# Nanobody design against Mortierellaceae profilin

The target is profilin from Mortierellaceae.

Target sequence: MTWESQIDELTGTGKVLAAAFYGHKGDILATSPGVTVGPTEVEKLVAAFNDDSDAISNGLYLEGTKFQYINNKDGVLQARDKESKSGMVCVLTKQSILVGFCEDDRIDNCLEAVKKTGDSLRALGK

Starting nanobody, numbered sequentially like the target: QVQLQESGGGLVQAGGSLRLSCAASGNTSSVKPMGWYRQAPGKEREFVAAISVSGYTNYADSVKGRFTISRDNAKNTVYLQMNSLKPEDTAVYYCASNIRGYWGQGTQVTVSS

Predicted complex (target, then binder):
């Protein structure tokens, strides 16, 4: 089982348009083609799992686009950008942070798929 | 409603250059991060280059050092400067949102030997 195979499984569900795994400092583990999330953006995403006050006040930037923070419940972070009608769902694991992108009106379906992968990785200590 | 319009394709000799443009039109709320993909006859569409709103870039290995993606956020336009073109670069080039859901109609690039 590789980070790349997890990306393929996620996008193969039809619920996740693009996905990426990063280390907690923003190093790339695997991405869908064309994902351009920067390392500073990853570090702020990781930080939001510890303290979401900055995300609440200032939003989260992904690929240079400001997403409105929604919540972080049960270890699953959600945000959306109404202008582009985009949603994102994010899970922090021991070894990684998983970011999944979707349409904002399908964020619940994306959450289901991303959470399932995150739970599986956490069960493996990854 | 947003449309992506590619332009700048054409016929060029090997070793030559072309500059592609992709402009968003329609609603003033803009399509944001952009990428270029290409598809040659009988082949799968492949990633070429992408750029975030803040200018962070990513390139396919086959084009690194020859192609440069750039953007003008004020005009909601993304450019692909293609230098040292090879016959293998012949394809229809598509502009796409890197949030995935909007594609242009494509512009033909033909590189002759």
């Amino acid at each position: 089982m590789t980070w790349e195979s997890q990306i393929d499984e996620l996008t193969g569900t039809g619920k996740v348009l693009a996905a990426a795994f990063y280390g907690h400092k923003g190093d790339i583990l695997a991405t869908s083609p064309g994902v351009t999330v920067g390392p500073t953006e990853v570090e702020k995403l990781v930080a939001a799992f510890n303290d979401d006050s900055d995300a609440i006040s200032n939003g989260l930037y992904l690929e240079g686009t400001k997403f409105q923070y929604i919540n972080n419940k049960d270890g699953v972070l959600q945000a959306r950008d109404k202008e582009s009608k985009s949603g994102m769902v994010c899970v922090l694991t021991k070894q990684s942070i998983l970011v999944g992108f979707c349409e904002d009106d399908r964020i619940d379906n994306c959450l289901e798929a991303v959470k399932k992968t995150g739970d599986s990785l956490r069960a493996l200590g990854k | 409603q947003v449309q992506l319009q590619e332009s700048g394709g054409g016929l060029v000799q090997a070793g030559g250059s072309l500059r592609l443009s992709c402009a968003a039109s329609g609603n003033t709320s803009s399509v944001k991060p952009m990428g270029w993909y290409r598809q040659a006859p009988g082949k799968e569409r492949e990633f070429v280059a992408a750029i975030s709103v803040s200018g962070y870039t990513n390139y396919a290995d086959s084009v690194k050092g020859r192609f440069t993606i750039s953007r003008d956020n004020a005009k909601n336009t993304v450019y692909l400067q293609m230098n040292s073109l090879k016959p293998e670069d012949t394809a229809v080039y598509y502009c796409a949102s890197n949030i995935r859901g909007y594609w242009g109609q494509g512009t033909q690039v033909t590189v002759s030997s």

Every structure and outcome here is a prediction, and none draws on binding measurements.

## Round 1: Ser54→Ala

With Ser54→Ala in CDR2, the nanobody is less likely to bind, by the model. Ser54 only grazes the target's Gly64, yet the alanine variant cannot be placed reliably on profilin. The missing hydroxyl may matter to the loop's shape or hydration, but so faint a contact does not explain the result. The starting design remains the current lead.

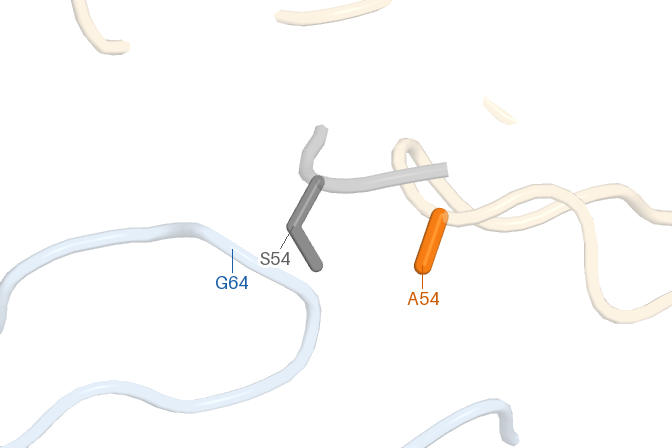
Ser54→Ala beside the target's Gly64, with the old side chain gray, the new one orange and target residues blue. The close-ups each come from a single predicted structure, whose polar contacts are dashed; only those that persist from model to model count as bonds in the text.

## Round 2: Ser29→Ile

Ser29→Ile, in CDR1, is predicted to be damaging and is dropped. Ser29 rests against the target's Glu83, whereas the variant has no dependable modelled position. A branched hydrocarbon may be a poor neighbor for a charged loop residue that accommodates a small polar one.

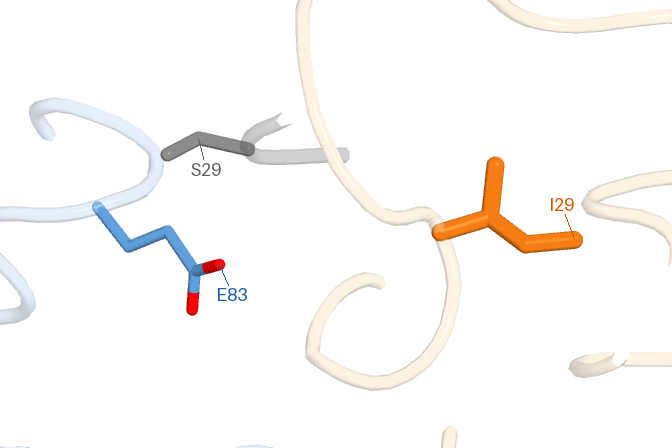
Ser29→Ile near the target's Glu83, with the variant overlaid on the earlier design's pose.

## Round 3: Ser52→Asn/Gly101→Met

Ser52→Asn in CDR2 and Gly101→Met in CDR3 give a far better predicted binder, which becomes the current lead. Ser52 lies against the target's Glu63. Asn52 keeps that contact, and also meets the target's Thr36 and hydrogen-bonds to its backbone. Gly101 has no lasting contact, while Met101 reaches the target's Leu17, Ser86 and Glu103.

Elsewhere, the nanobody's Lys32 meets the target's Ser84, its Asn98 hydrogen-bonds to the Ser84 backbone, and its Ile99 meets the target's Glu63. Its Val53 loses a backbone-to-backbone hydrogen bond with Glu63. An amide that reaches exposed backbone and a flexible side chain that covers more surface could both help, and their shares cannot be separated.

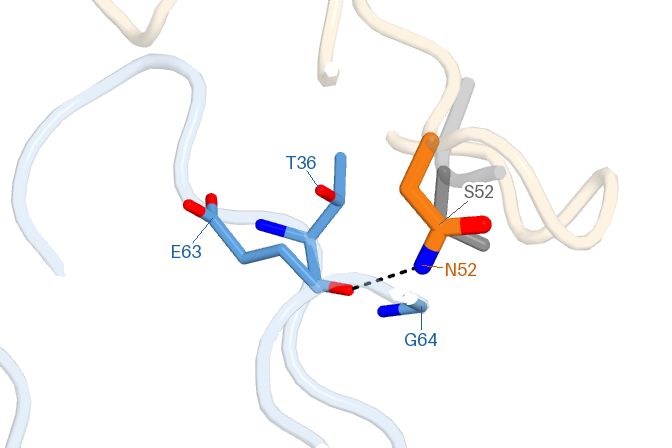
Ser52→Asn with the target's Thr36, Glu63 and Gly64.

## Round 4: Asn98→Tyr/Arg100→Tyr

The CDR3 pair Asn98→Tyr/Arg100→Tyr is predicted to be very harmful and is not kept. Tyr98 makes no consistent contact in place of the asparagine's hydrogen bond to the target's Ser84. Arg100 hydrogen-bonds to the backbone of the target's Leu17 and Pro33, but Tyr100 merely brushes Leu17. The nanobody's Lys32, Ile99 and Met101 also lose contact with the target's Glu83, Glu63 and Leu17, respectively, suggesting that the rings unsettle their surroundings.

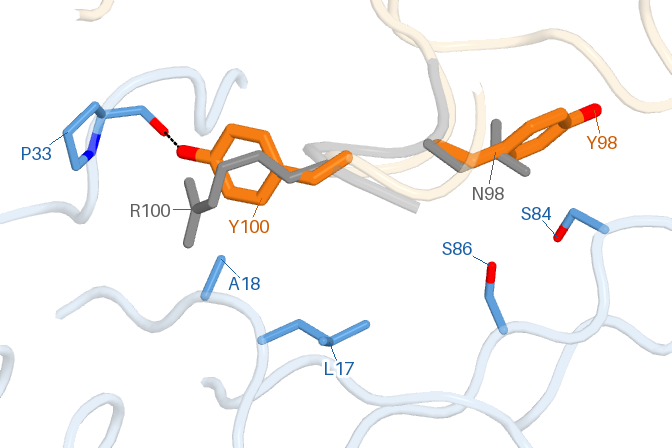
Asn98→Tyr/Arg100→Tyr with the target's Leu17, Ala18, Pro33, Ser84 and Ser86.

## Round 5: Asn52→Tyr

By the model, Asn52→Tyr makes the nanobody far less likely to bind, so asparagine stays. Asn52 fits against the target's Thr36 and Glu63 and bonds to the Thr36 backbone. With tyrosine, no convincing complex emerges. The space between these target loops probably suits a compact polar group and is too tight for a ring.

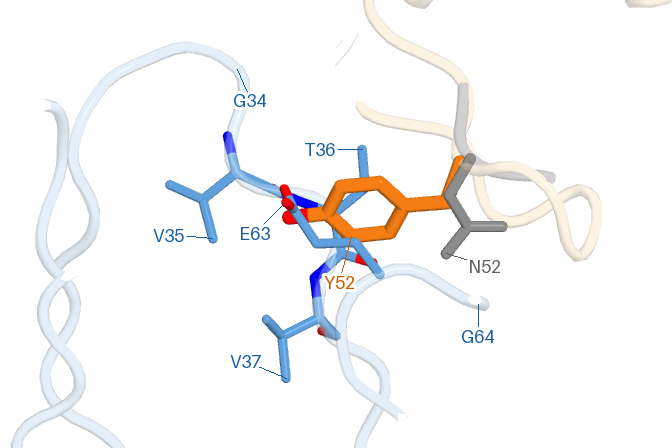
Asn52→Tyr overlaid on the earlier design's pose, near the target's Gly34 to Val37, Glu63 and Gly64.

## Round 6: Arg100→Tyr/Met101→His

Arg100→Tyr/Met101→His yields a poorer predicted binder, and the current lead stands. Tyr100 retains the hydrogen bond to the target's Pro33 backbone but not the one to Leu17. His101 touches the target's Glu103 and gives up methionine's contacts with Leu17 and Ser86. The nanobody's Asn98 loses its bond to the target's Ser84 too. Stiff rings may follow this surface less well than flexible chains, though either edit could be responsible.

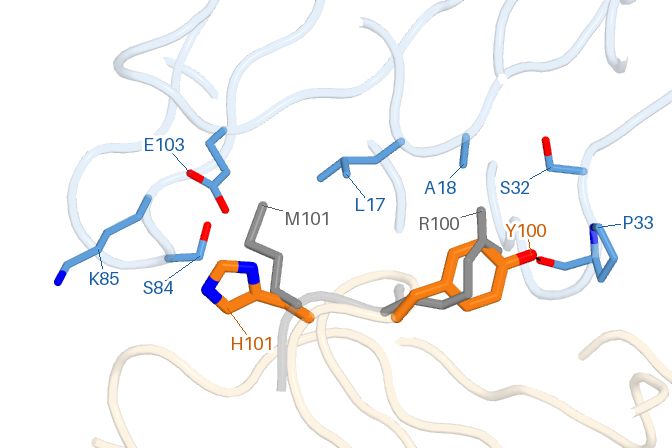
Arg100→Tyr/Met101→His with target residues including Leu17, Pro33 and Glu103.

## Round 7: Val53→Thr

The CDR2 edit Val53→Thr is predicted to be harmful and is set aside. Valine sits against the target's Gly64, while the similarly shaped threonine hydrogen-bonds to that residue's backbone. The nanobody's Tyr56 meanwhile loses contact with the target's Val37. The new bond may not repay the cost of taking a hydroxyl out of water.

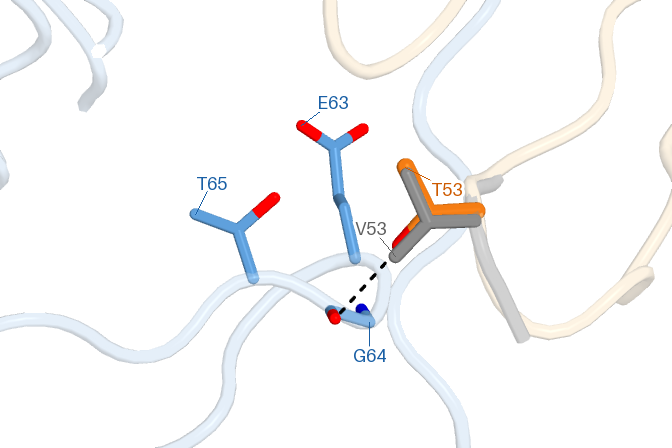
Val53→Thr with the target's Glu63, Gly64 and Thr65.

## Round 8: Ser54→Arg

A nanobody carrying Ser54→Arg is a poorer predicted binder, so serine stays. Arg54 makes fuller contact with the target's Gly64 but forms no salt bridge, and the nanobody's Arg100 loses its hydrogen bond to the target's Pro33 backbone. Since alanine also fares worse, size alone is an unlikely explanation, and serine itself may suit this loop.

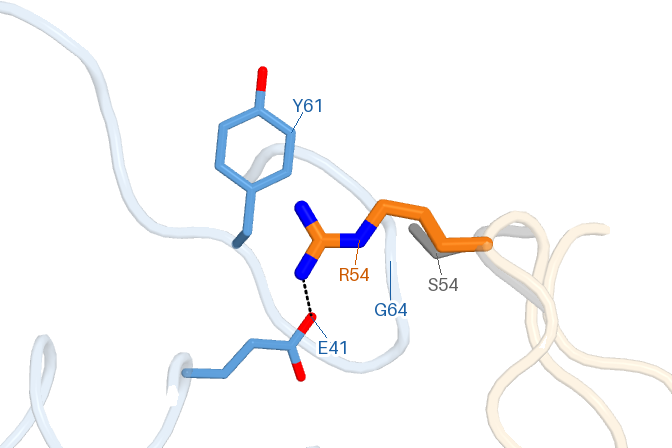
Ser54→Arg with the target's Glu41, Tyr61 and Gly64.

## Round 9: Ser54→Ile/Tyr56→Trp

Together, Ser54→Ile and Tyr56→Trp in CDR2 are predicted to be damaging, and neither is retained. Ile54 settles onto the target's Gly64. Tyr56 lies along the target's Thr36, Val37 and Gly38, whereas Trp56 shifts to Gly38 and Glu41. The nanobody's Asn52 gains hydrogen bonds to the target's Thr36 and the Glu63 backbone. These gains may be outweighed by the displaced ring, the loss of serine, or both.

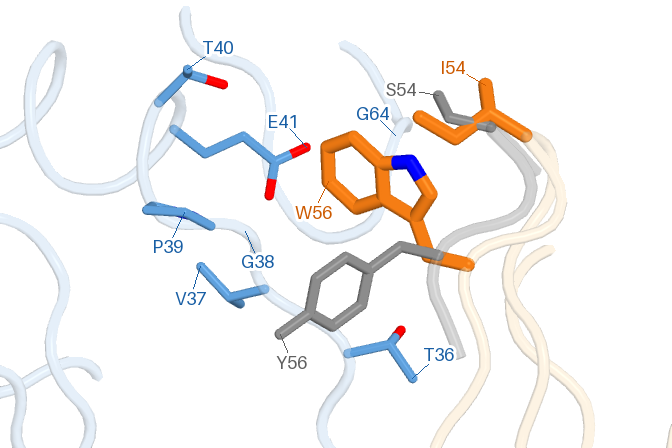
Ser54→Ile/Tyr56→Trp with the target's Thr36 to Glu41 and Gly64.

## Round 10: Tyr56→Asp/Tyr102→Leu

Tyr56→Asp in CDR2 with Tyr102→Leu in CDR3 leaves the nanobody less likely to bind, by the model, and the current lead is unchanged. Asp56 only skims the target's Thr36, probably being too short to cover the loop as tyrosine does. Leu102 loses the faint contact that Tyr102 has with the target's Lys85. The nanobody's Ser29 and Lys32 also lose contact with the target's Glu83, and its Asn98 no longer bonds to the target's Ser84.

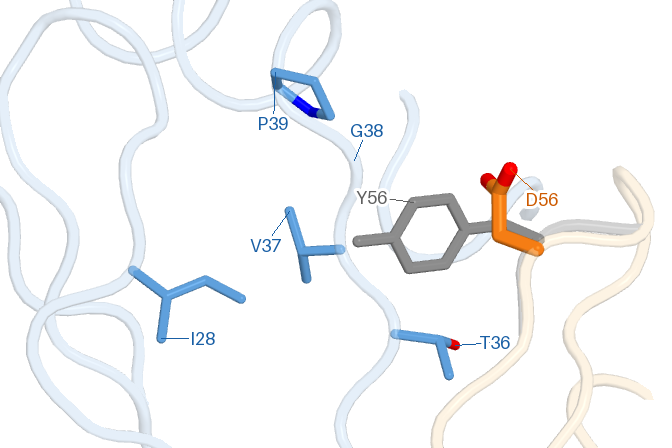
Tyr56→Asp with the target's Ile28 and Thr36 to Pro39.

## Round 11: Ile99→Leu

Ile99→Leu in CDR3 is predicted to be advantageous, and the variant takes over as the current lead. Ile99 nestles against the target's Ala18, Glu63 and Phe101. Leu99 keeps all of these and adds the target's Val35. Leucine is the same size but branches farther from the backbone, which appears to fit this largely hydrophobic patch more closely.

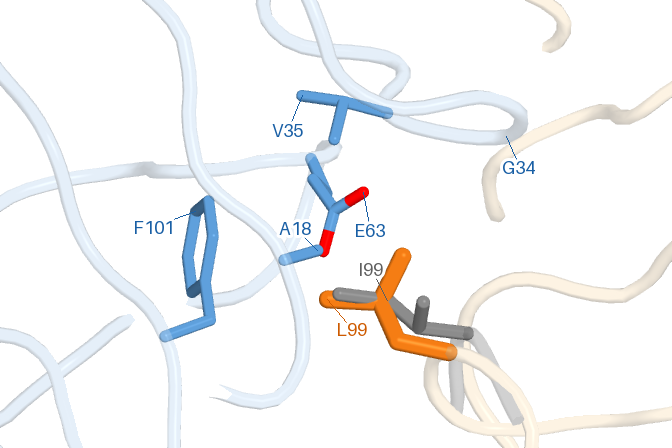
Ile99→Leu with the target's Ala18, Gly34, Val35, Glu63 and Phe101.

## Round 12: Asn58→Lys/Arg100→Ile

Asn58→Lys in CDR2 and Arg100→Ile in CDR3 produce a better predicted binder, and both pass into the current lead. Asn58 hydrogen-bonds to the target's Val35 backbone. The longer Lys58 keeps that bond, adds bonds to the target's Thr31 and Pro33 backbone, and lies against that proline. Ile100 gives up arginine's backbone hydrogen bonds and just grazes the target's Leu17.

The nanobody's Gln1 gains a hydrogen bond to the target's Lys85, while its Pro33, Val53 and Met101 draw back from the target's Glu63, Gly64 and Leu17, respectively. Lysine's amine seems well matched to the oxygen atoms along this stretch of profilin, but neither edit is tested alone.

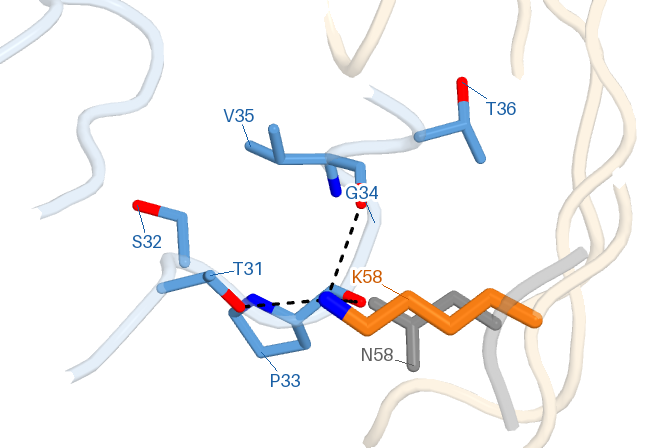
Asn58→Lys with the target's Thr31 to Thr36.

## Round 13: Ser30→Ala/Tyr56→Arg

Ser30→Ala in CDR1 plus Tyr56→Arg in CDR2 is predicted to be severely damaging and is discarded. In the current lead, Ser30 lightly touches the target's Glu83 and Ser84, and Tyr56 covers the target's Thr36 and Gly38. The variant's placement is too uncertain to assign contacts. Losing the flat ring is a plausible cause, though the lost hydroxyl at position 30 could also matter.

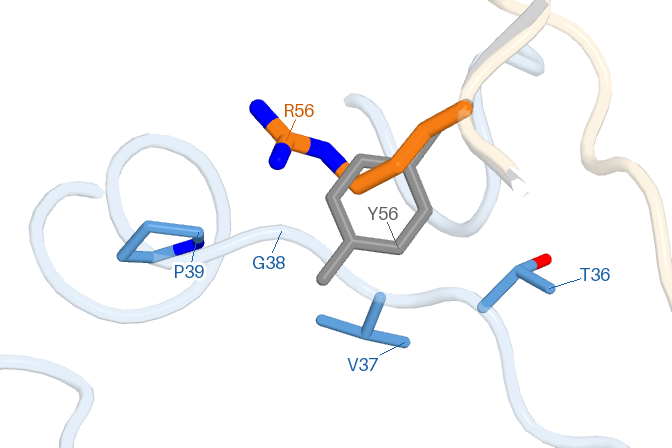
Tyr56→Arg overlaid on the earlier design's pose, beside the target's Thr36 to Pro39.

## Round 14: Ala50→Asn/Asn52→Lys

With Ala50→Asn/Asn52→Lys in CDR2, the design is a much poorer predicted binder, and the current lead holds. Ala50 sits against the target's Gly34, and Asn52 spans the target's Thr36 and Glu63. The model finds no trustworthy arrangement for the variant. Both edits add bulk where the proteins approach closely, so crowding may outweigh any attraction between lysine and Glu63.

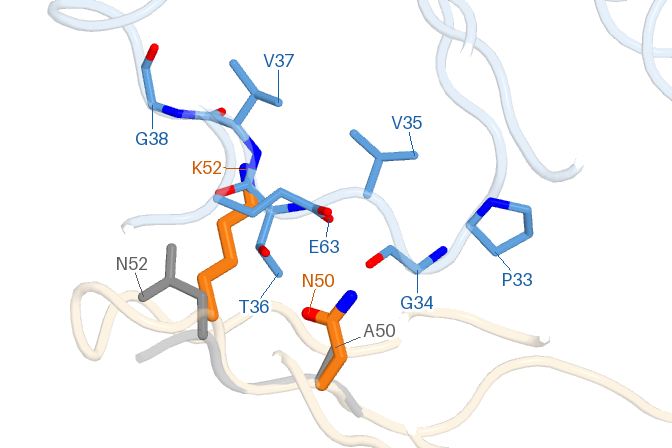
Ala50→Asn/Asn52→Lys overlaid on the earlier design's pose, with the target's Pro33 to Gly38 and Glu63.

## Round 15: Ser30→Tyr/Leu99→Ile

Ser30→Tyr/Leu99→Ile is far less likely to bind, by the model, and is not carried forward. Tyr30 rests on the target's Glu83 and Lys85, where serine only brushes Glu83 and Ser84. Ile99 trades leucine's contact with the target's Val35 for one with Gly34.

The nanobody's Pro33 and Val53 regain the target's Glu63 and Gly64, but its Gln1 loses the bond to the target's Lys85 and its Ala50 leaves the target's Gly34. Round 11 suggests that returning to isoleucine accounts for some of the drop, and the tyrosine may add to it.

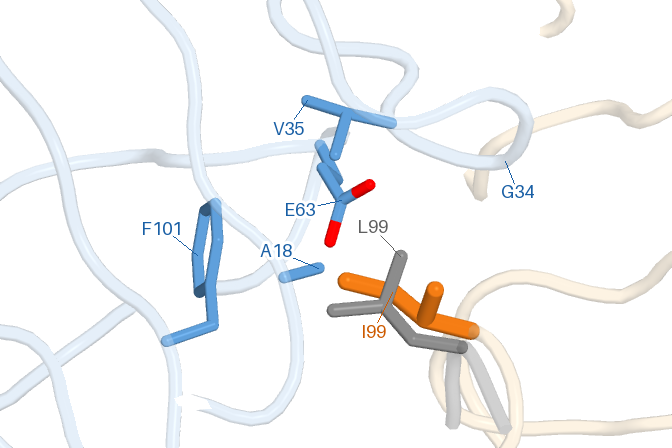
Leu99→Ile with the target's Ala18, Gly34, Val35, Glu63 and Phe101.

## Round 16: Ser29→Asn/Pro33→Arg

In CDR1, Ser29→Asn/Pro33→Arg is predicted to be highly harmful, so both edits are dropped. Asn29 touches the target's Glu83 as serine does. The nanobody's Pro33 is only in light contact with the target's Thr36 and Glu63, whereas Arg33 forms a salt bridge with Glu63 and a hydrogen bond to the target's Gly34 backbone.

The nanobody's Met101 regains the target's Leu17, but its Gln1, Lys58 and Asn98 lose hydrogen bonds to the target's Lys85, Pro33 and Ser84, respectively. Fitting in arginine, or losing proline's rigidity, may disturb more than the salt bridge repays, and Asn29 cannot be ruled out.

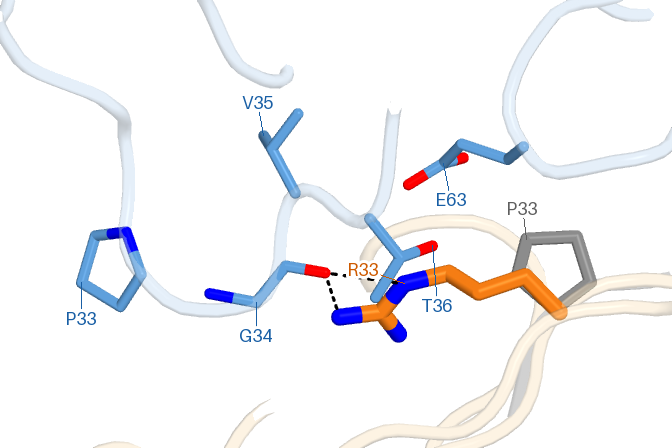
Pro33→Arg with the target's Pro33 to Thr36 and Glu63.

## Round 17: Val53→Leu/Leu99→Phe

Val53→Leu/Leu99→Phe makes a far poorer predicted binder and leaves the current lead in place. Val53 skims the target's Glu63, Gly64 and Thr65, while Leu53 presses on Gly64 and Thr65 and forms a backbone-to-backbone hydrogen bond with Glu63. Phe99 keeps the target's Glu63 and Phe101 but exchanges Ala18 and Val35 for Leu17.

The nanobody's Gln1 and Asn98 lose their bonds to the target's Lys85 and Ser84, and its Lys32 loses close contact with the target's Glu83. The ring may be too large for leucine's place, although the edits are not separated.

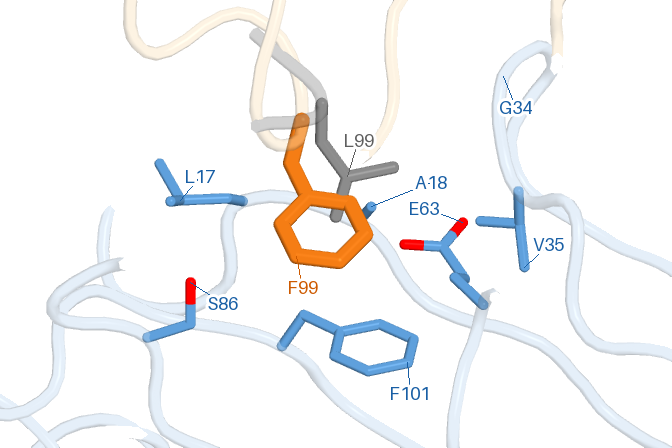
Leu99→Phe with target residues including Leu17, Ala18, Val35, Glu63 and Phe101.

## The best design and what profilin favors

The best design comes from round 12 and carries Ser52→Asn/Asn58→Lys/Ile99→Leu/Arg100→Ile/Gly101→Met. It is a far better predicted binder than the starting nanobody, with a confidently modelled interface.

Final sequence: QVQLQESGGGLVQAGGSLRLSCAASGNTSSVKPMGWYRQAPGKEREFVAAINVSGYTKYADSVKGRFTISRDNAKNTVYLQMNSLKPEDTAVYYCASNLIMYWGQGTQVTVSS

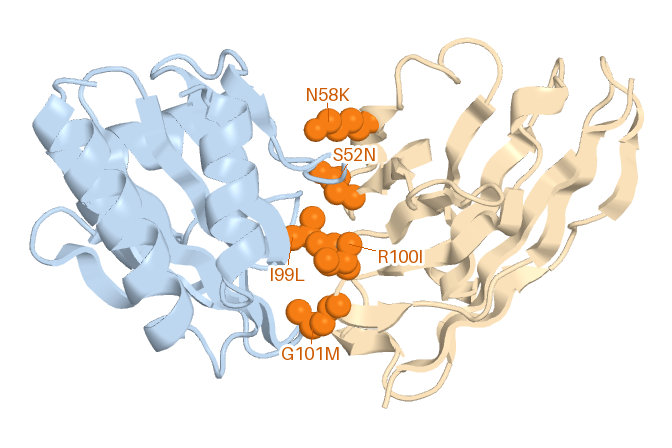
The whole final complex, with profilin pale blue, the nanobody pale orange and side chains that differ from the start as orange spheres.

The predictions favor a medium-sized aliphatic side chain at nanobody position 99, against the target's Ala18, Val35, Glu63 and Phe101. Leucine there is the only gain traced to a single edit. Along the target's Thr31 to Gly38, they favor polar groups that reach the backbone: a compact Asn52 and a long Lys58, each introduced as part of a pair. The nanobody's Phe47, small Ala50 and flat Tyr56 cover the same stretch.

Around the target's Glu83 to Lys85, the favored design keeps polar residues: Lys32 for a salt bridge, Asn98 and Gln1 for hydrogen bonds, and a small Ser29. Its flexible Met101 reaches the target's Glu103, and arginine at position 100 appears dispensable when Lys58 is present.

The predictions argue against tyrosine at nanobody position 52, isoleucine at 29, threonine at 53 and replacing Ser54. Less directly, since these edits come in pairs, they disfavor rings at positions 98 to 101 and changes to the nanobody's Ser30, Pro33, Ala50 or Tyr56. A new hydrogen bond or salt bridge is not enough by itself, and should be weighed against the contacts lost elsewhere.